User: What is the target, and where does the binder sit on it?

Reply: It is a heme oxygenase from Novosphingobium, possibly just one domain, from an enzyme family that breaks down heme. The site is mostly helical, with an adjoining loop, and mixes nonpolar and polar side chains.

User: Here is the target sequence: MASRPQFDQGTGSTKPARFLLRDSTRADHDRVDAAFSRFALDTVEGYADFLCAQYLAHREVESWLALADLPAEFRLADRTPLIAADLADLGRPLPAQGLPSPMPSSAGFAVCAGVLYCLAGSSFGAQVLIQRLPHDAPARFLAQPLPAGYWQRLVVSLETIARQGALPATLAAARRTFALFATSAERVVRKGASE

This is the starting design, an 86-residue minibinder: QSFFAFMFLDDKEILKIAVQEVEKLMKDGVSERRIKIAFEFLVQYLEFAADSNEKKSEEFKKFAKKVKDGKVTEEDLKKLLKLLDE

Here is the predicted structure of the unmutated complex.
């Protein structure tokens, strides 16, 4: 049936930009939740599958971010090496081959902010997930905190992006990033089922 | 609960969950490594809350220091939960 009107909700709203972004990506988030919820984190195999999905997505996103002209205060330490170390401790080989890049070859900060929103936002749940892991499971990836003040700096930047009329680019990038994570998880589930 | 679920909670709710998880871990006798990780996240959330709430900022910093120093008690966590509800 008819989709939502072509009205731009990001420039005339008094709602904080992060909440506009959150509310606009609910369906994308629900897909990621569904895909990742299939991993039984309280088992070694399920946790290793979870980490493989995280590895595939982070490798693609971080490779793309490394090419971006990103201000130093918005750089995040790569998680890919932490995931790889955790997988090595579990005796799991790294997943083969990359996924296609979900982002354009060049990008302004508004696009990067959408990617960073997804990466930084995912850190808030890590404590809860760590508690579900098998006893003594390696947790380098999940235990990595955000740099001090990082989320606040990003939230302030989202307000600036919204005032400049560029929040739709941020939203599109966030949606693509969520889709990459969902696809990565779905691929790992499908591959495990066929083996 | 998914990896991204907490993006949909506000800052107070996230901190409350973190405090409750530490409270549970202190009672359940899980590994020292797991408790240390939980404390590190609690410090992160307290410092974020201190930056976001001018009125309660100094109290949040005080709790963060207690956690960093390994001196936080179950009674401190209950006080922190009450502070979050004010």
């Amino acid at each position: 049936m008819a989709s939502r009107p072509q009205f731009d909700q990001g420039t005339g709203s008094t709602k904080p930009a992060r909440f506009l972004l959150r509310d606009s990506t609910r369906a994308d988030h629900d897909r990621v939740d569904a895909a990742f919820s299939r991993f039984a984190l309280d088992t070694v195999e399920g946790y290793a599958d979870f980490l493989c999905a995280q590895y595939l997505a982070h490798r693609e996103v971080e490779s793309w971010l490394a090419l971006a002209d990103l201000p130093a205060e918005f750089r995040l330490a790569d998680r890919t090496p932490l995931i790889a170390a955790d997988l090595a401790d579990l005796g799991r080989p790294l997943p083969a081959q990359g996924l296609p890049s979900p982002m354009p070859s060049s990008a302004g900060f508004a696009v990067c902010a959408g990617v960073l929103y997804c990466l930084a936002g995912s850190s808030f749940g890590a404590q809860v997930l760590i508690q579900r892991l098998p006893h003594d499971a390696p947790a380098r990836f999940l235990a990595q905190p955000l740099p001090a003040g990082y989320w606040q700096r990003l939230v302030v930047s989202l307000e600036t992006i919204a005032r400049q009329g560029a929040l739709p680019a941020t939203l599109a990038a966030a949606r693509r990033t969520f889709a990459l994570f969902a696809t990565s998880a779905e691929r790992v589930v499908r591959k495990g089922a066929s083996e | 609960q998914s990896f991204f679920a907490f993006m949909f909670l506000d800052d107070k709710e996230i901190l409350k969950i973190a405090v409750q998880e530490v409270e549970k871990l202190m009672k359940d006798g899980v590994s020292e490594r797991r408790i240390k990780i939980a404390f590190e996240f609690l410090v992160q959330y307290l410092e974020f809350a201190a930056d976001s709430n001018e009125k309660k900022s100094e109290e949040f910093k005080k709790f963060a220091k207690k956690v960093k120093d390994g001196k936080v008690t179950e009674e401190d966590l209950k006080k922190l939960l009450k502070l979050l509800d004010e």

How should I read the results?

Reply: All structures and outcomes here come from a structural model, so they are plausible predictions that no measurement has confirmed. Each design is made from the running best and compared with it.

User: What do M7K, I17F and R33F do to the starting binder?

Reply: Predicted binding is weaker, so the start remains the running best. M7, in the first helix, originally lies against target Y117, G121 and F178, while I17 grazes target V128 and R33 hydrogen-bonds to the backbone of target A137. The variant cannot be placed reliably. A charged lysine may suit that nonpolar patch poorly, but the other changes could contribute.

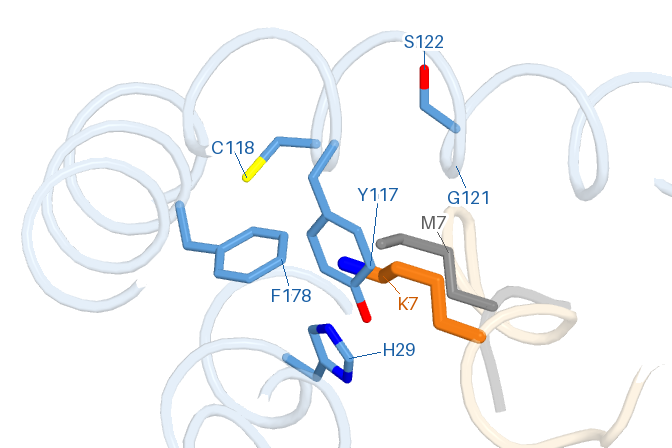
M7K beside target Y117, G121 and F178, with the old side chain gray, the new one orange and target residues blue. Only one of the repeated predictions is pictured each time, with dashes for its possible hydrogen bonds; the text goes by what most predictions agree on, which may be fewer bonds.

User: What about F4P with R34L?

Reply: The pair is expected to hurt badly and is dropped. F4 fills a pocket lined by target V32, C118, S122, F178 and F181, and R34, in the third helix, rests on target I130. The model finds no dependable arrangement afterward. Proline removes the aromatic ring and can distort a helix, making it the likelier cause.

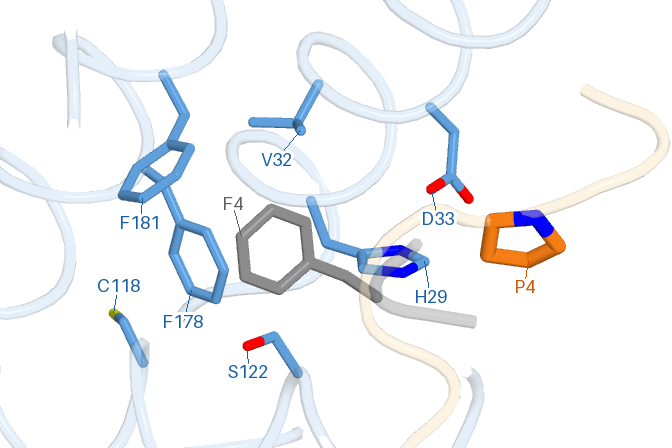
F4P laid onto the earlier design's pose, near target V32, C118, F178 and F181.

User: And F3H with L42S?

Reply: This design underperforms in silico by a wide margin and is discarded. F3 sits in a largely nonpolar recess that includes target F50, L129, F141 and L142, whereas L42 only brushes target Q127. The new binding geometry is uncertain. Histidine may be too polar for the recess, and serine might loosen the binder's own fold.

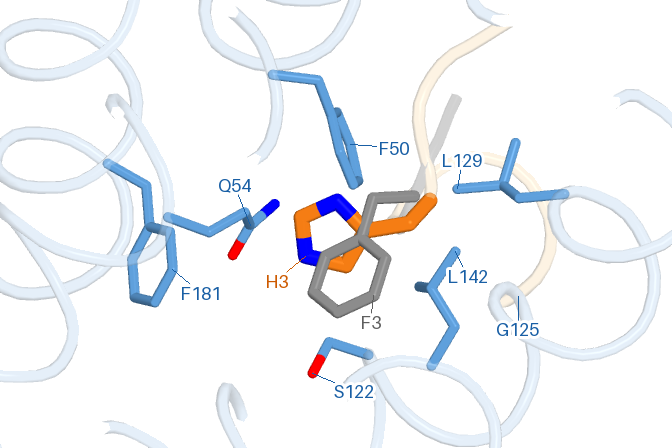
F3H among target F50, Q54, L129 and L142.

User: How do Q44M and F48I fare?

Reply: Predicted binding is much stronger, making this the running best. Both lie in the third helix. Q44 hydrogen-bonds to the backbone of target L146, and M44 gives up that bond to nestle against target F124, P145 and L146. I48 keeps the phenylalanine's contact with target W151 and adds F124, while binder F41 now reaches target P145. Nonpolar chains seem to cover this greasy surface well, though the changes share the credit.

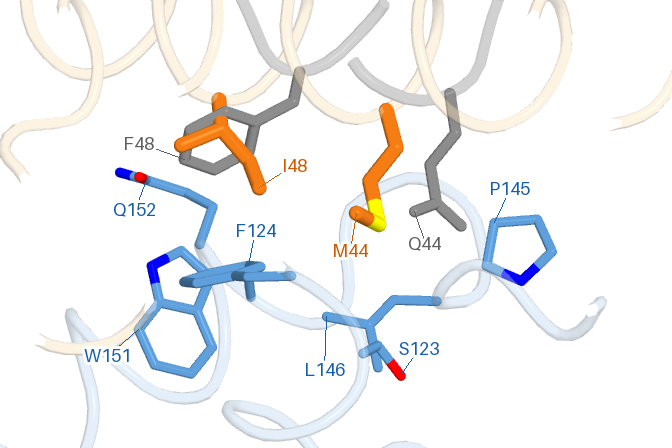
Q44M and F48I beside target F124, P145, L146 and W151.

User: What happens with M7E and F41I?

Reply: They are computed to be highly unfavorable, and neither is kept. Beforehand, M7 occupies its nonpolar patch and F41, in the third helix, spans target A126, Q127 and A143 through P145. No trustworthy placement emerges for the variant. Burying glutamate's charge is probably costly, and isoleucine may be too small to replace the ring.

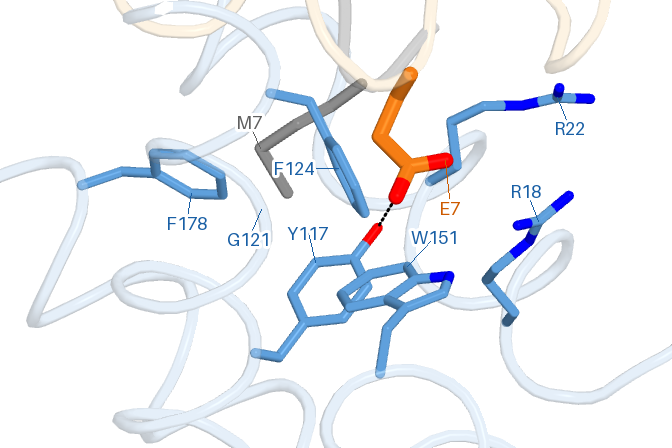
M7E near target Y117, G121, F124 and F178.

User: What do S2G, F3L and F4W give?

Reply: Together they outperform the running best in silico and replace it. W4 stays in the phenylalanine's pocket, trades target H29 for F36 and G121, and hydrogen-bonds to the backbone of target C118, as its ring NH allows. L3 leaves target Q54 and L142 for F50 and A126, and forms a backbone-to-backbone bond with target G125. G2, just before the first helix, bonds to target D33 through its backbone. Fuller occupation of the pocket is a plausible reason, but no change is tested alone.

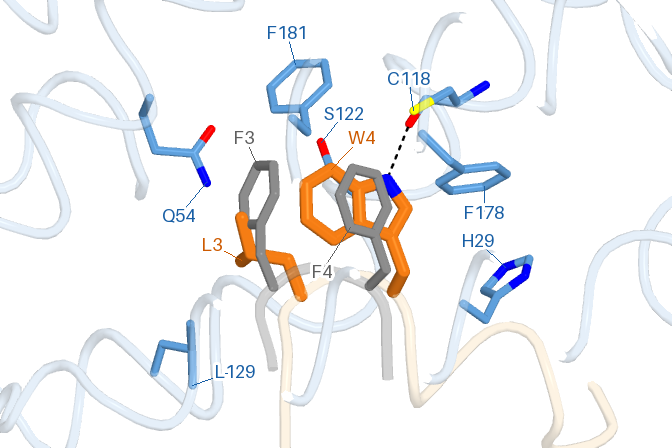
F4W and F3L among target C118, S122, L129, F178 and F181.

User: How about L25I and F41L?

Reply: Predicted binding is far weaker, so the running best stands. In the second helix, I25 touches target Q131 just as leucine does. L41 retains target A126 and Q127 but loses the ring's contacts with A143, Q144 and P145. That suggests position 41 needs a broad side chain to bridge the target's helix and loop.

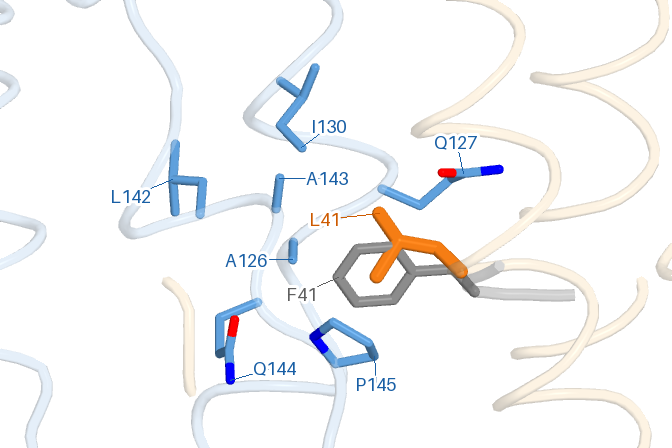
F41L with target A126, Q127, A143, Q144 and P145.

User: What is the effect of E21I and E40A?

Reply: The combination is computed to be favorable and becomes the running best. E21, in the second helix, only skims target Q127 and Q131, whereas I21 settles against both and against target V128. Position 40 remains at the fringe of target P145. The added nonpolar contact probably helps, even though binder D11 loses its salt bridge to target R18, but E40A may also contribute.

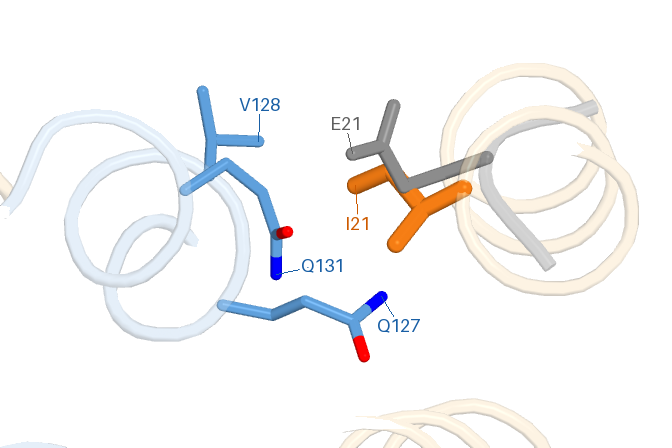
E21I beside target Q127, V128 and Q131.

User: And F8Y with A38M?

Reply: These are expected to hurt and are left out. F8, in the first helix, lies against target R22, R26 and H29. Y8 loses H29 and gains a backbone hydrogen bond to R22. In the third helix, M38 reaches target Q127 and I130, where alanine hardly touches Q127. Binder M7 also shifts from target F124 toward H29, so the additions may disturb the first helix's fit.

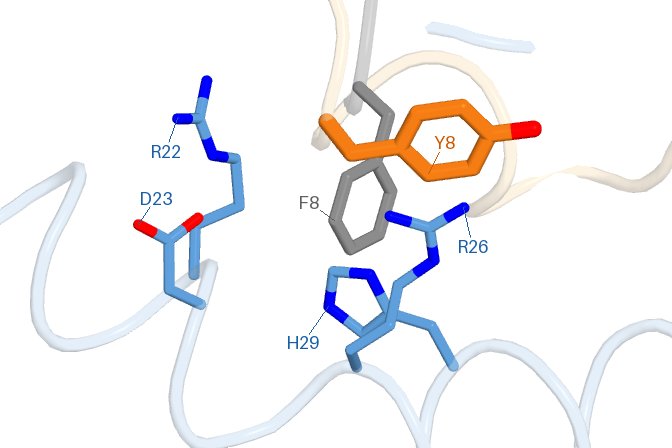
F8Y near target R22, D23, R26 and H29.

User: What follows from L3F, M7F and E47D?

Reply: The design underperforms in silico and is set aside. F3 gains target L142 and a bond to D33, but loses leucine's contacts with F50 and G125, including the backbone bond. F7 swaps target F124 for H29 and W151, and binder W4 comes away from target G121. D47 loses a marginal contact with target A148. Extra rings may crowd the first helix with tryptophan already present.

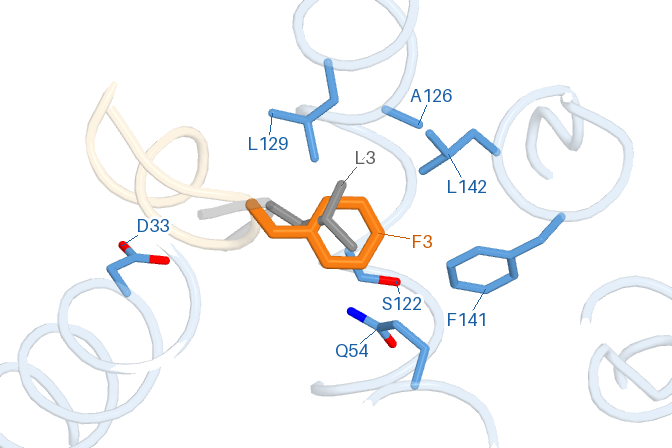
L3F among target D33, S122, A126, L129 and L142.

User: What about I14V and A38R?

Reply: Predicted binding is weaker, and the running best is unchanged. Shortening I14, in the second helix, leaves little contact with target F124. R38 reaches target Q127 and I130 and hydrogen-bonds to Q131, but binder I21 loses target V128 and binder R34 stops resting on I130. The new polar bonds apparently fail to repay the lost packing.

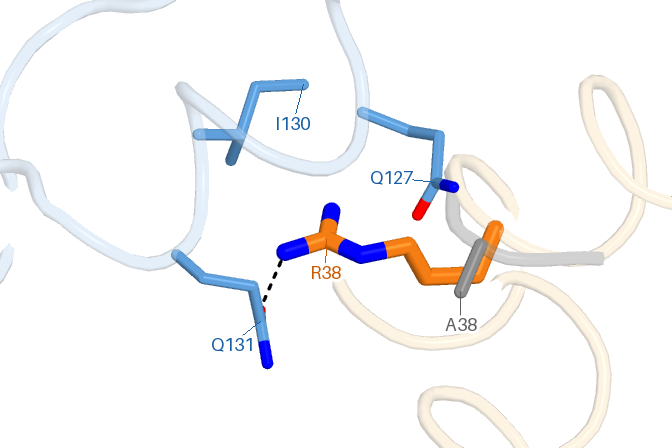
A38R beside target Q127, I130 and Q131.

User: How do A18S and L25E compare?

Reply: They perform about level in silico and are not adopted. In the second helix, A18 has no lasting target contact and L25 just grazes target Q131. S18 now hydrogen-bonds to target Q127, and E25 to Q131. Such bonds may gain little because water can satisfy the same groups.

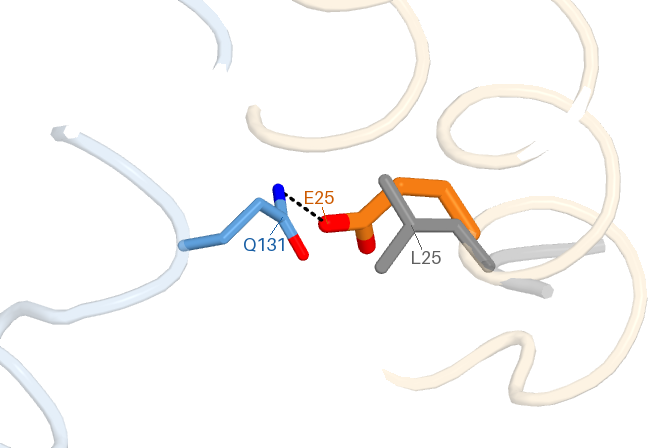
L25E next to target Q131.

User: And A18S paired with Y45F?

Reply: The pair is computed to be roughly neutral, so the running best stays. S18 again bonds to target Q127. In the third helix, F45 lacks the hydroxyl that links tyrosine to the backbone of target F124, but it still lies against F124 and adds Q127. Either the ring matters more than the bond, or gains and losses cancel.

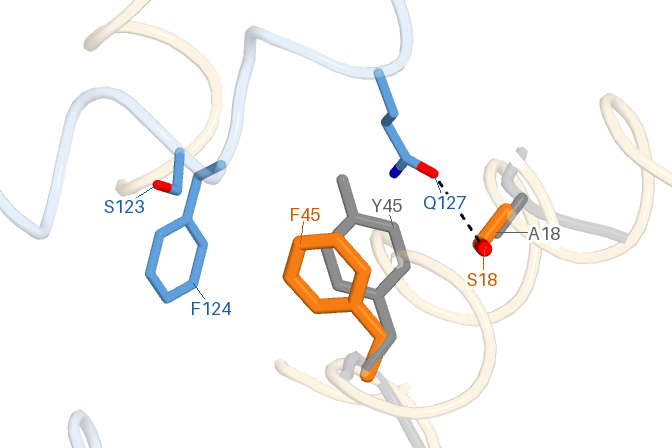
Y45F and A18S near target S123, F124 and Q127.

User: What do Q20K and L25E do?

Reply: Predicted binding is essentially unchanged, and neither is carried forward. Position 20, in the second helix, stays clear of the target with either residue. E25 again turns a glancing contact with target Q131 into a hydrogen bond, with no evident benefit.

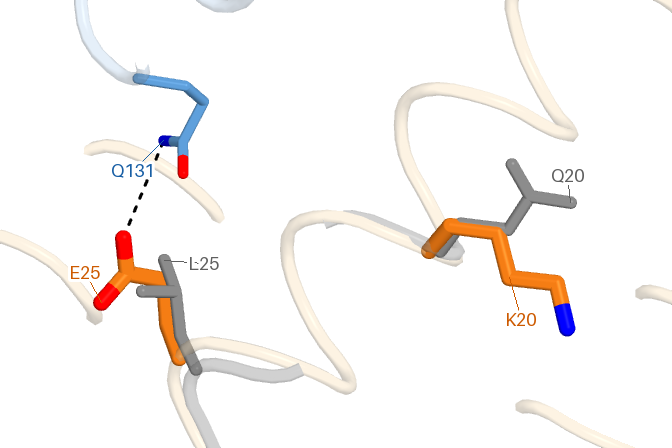
L25E and Q20K, with target Q131 drawn.

User: How does the set L3E, F6I and A18M fare?

Reply: It is computed to be unfavorable and is dropped. E3 hydrogen-bonds to target Q54 and D33 but loses leucine's contacts with F50 and A126. In the first helix, I6 keeps target F124 and G125 but lacks the ring's reach to V128. M18 newly touches target Q127, while binder W4 loses target F36. A charge in the recess and thinner nonpolar coverage could both be responsible.

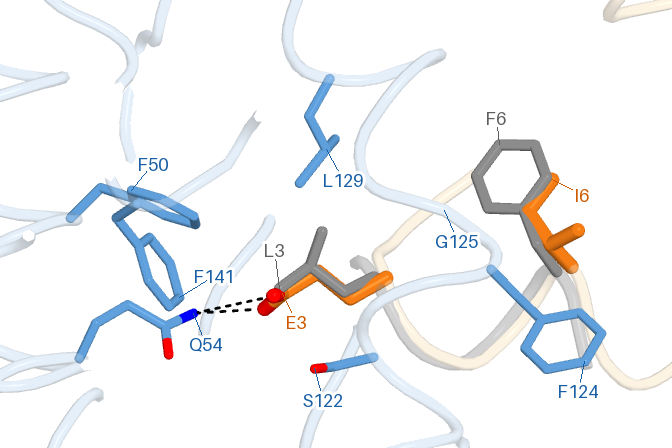
L3E and F6I among target F50, Q54, F124, G125 and L129.

User: What about A38S with Y45F?

Reply: They are expected neither to help nor to hurt appreciably, and are not kept. S38 loses alanine's faint contact with target Q127. F45 stays against target F124 without tyrosine's backbone bond. With no new hydrogen bond from either residue, this supports the idea that the hydroxyl is dispensable.

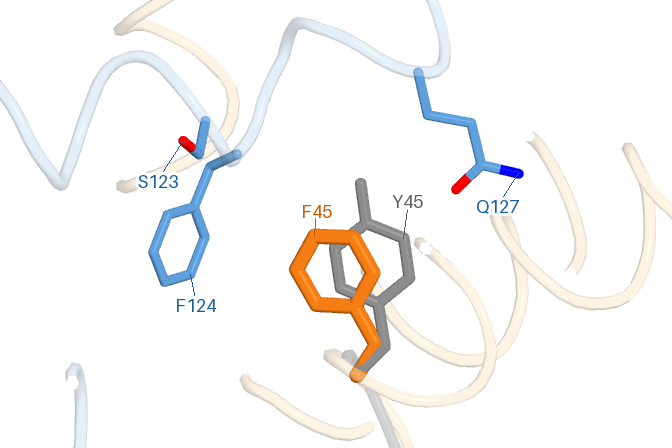
Y45F beside target S123, F124 and Q127.

User: Which design is best overall?

Reply: The one carrying S2G, F3L, F4W, E21I, E40A, Q44M and F48I. Its predicted binding is much stronger than the start's, and its interface is modelled with confidence.

Its sequence is: QGLWAFMFLDDKEILKIAVQIVEKLMKDGVSERRIKIAFAFLVMYLEIAADSNEKKSEEFKKFAKKVKDGKVTEEDLKKLLKLLDE

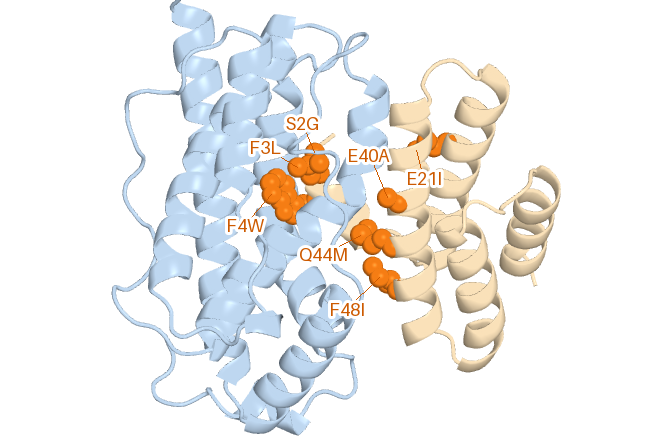
The final complex, with the target pale blue, the binder pale orange and side chains that differ from the start as orange spheres.

User: So what does this target want from a binder?

Reply: The predictions favor close nonpolar packing, though changes always come in groups, so preferences at single positions are inferences. In the binder's first helix, they favor tryptophan at 4 for the pocket around target C118, F178 and F181, with leucine at 3 in the neighboring recess. Flexible methionine suits 7, and phenylalanine suits 6 and 8.

In the second helix, isoleucines at 14 and 21 cover target F124 and V128. In the third, the favored set is phenylalanine at 41 reaching the target's loop, methionine at 44 against target P145 and L146, either tyrosine or phenylalanine at 45, and isoleucine at 48 against target F124 and W151.

The predictions argue against charges at binder positions 3 and 7, histidine at 3, proline at 4, smaller side chains at 41 and long ones at 38. Added hydrogen bonds to target Q127 and Q131 bring no clear predicted gain.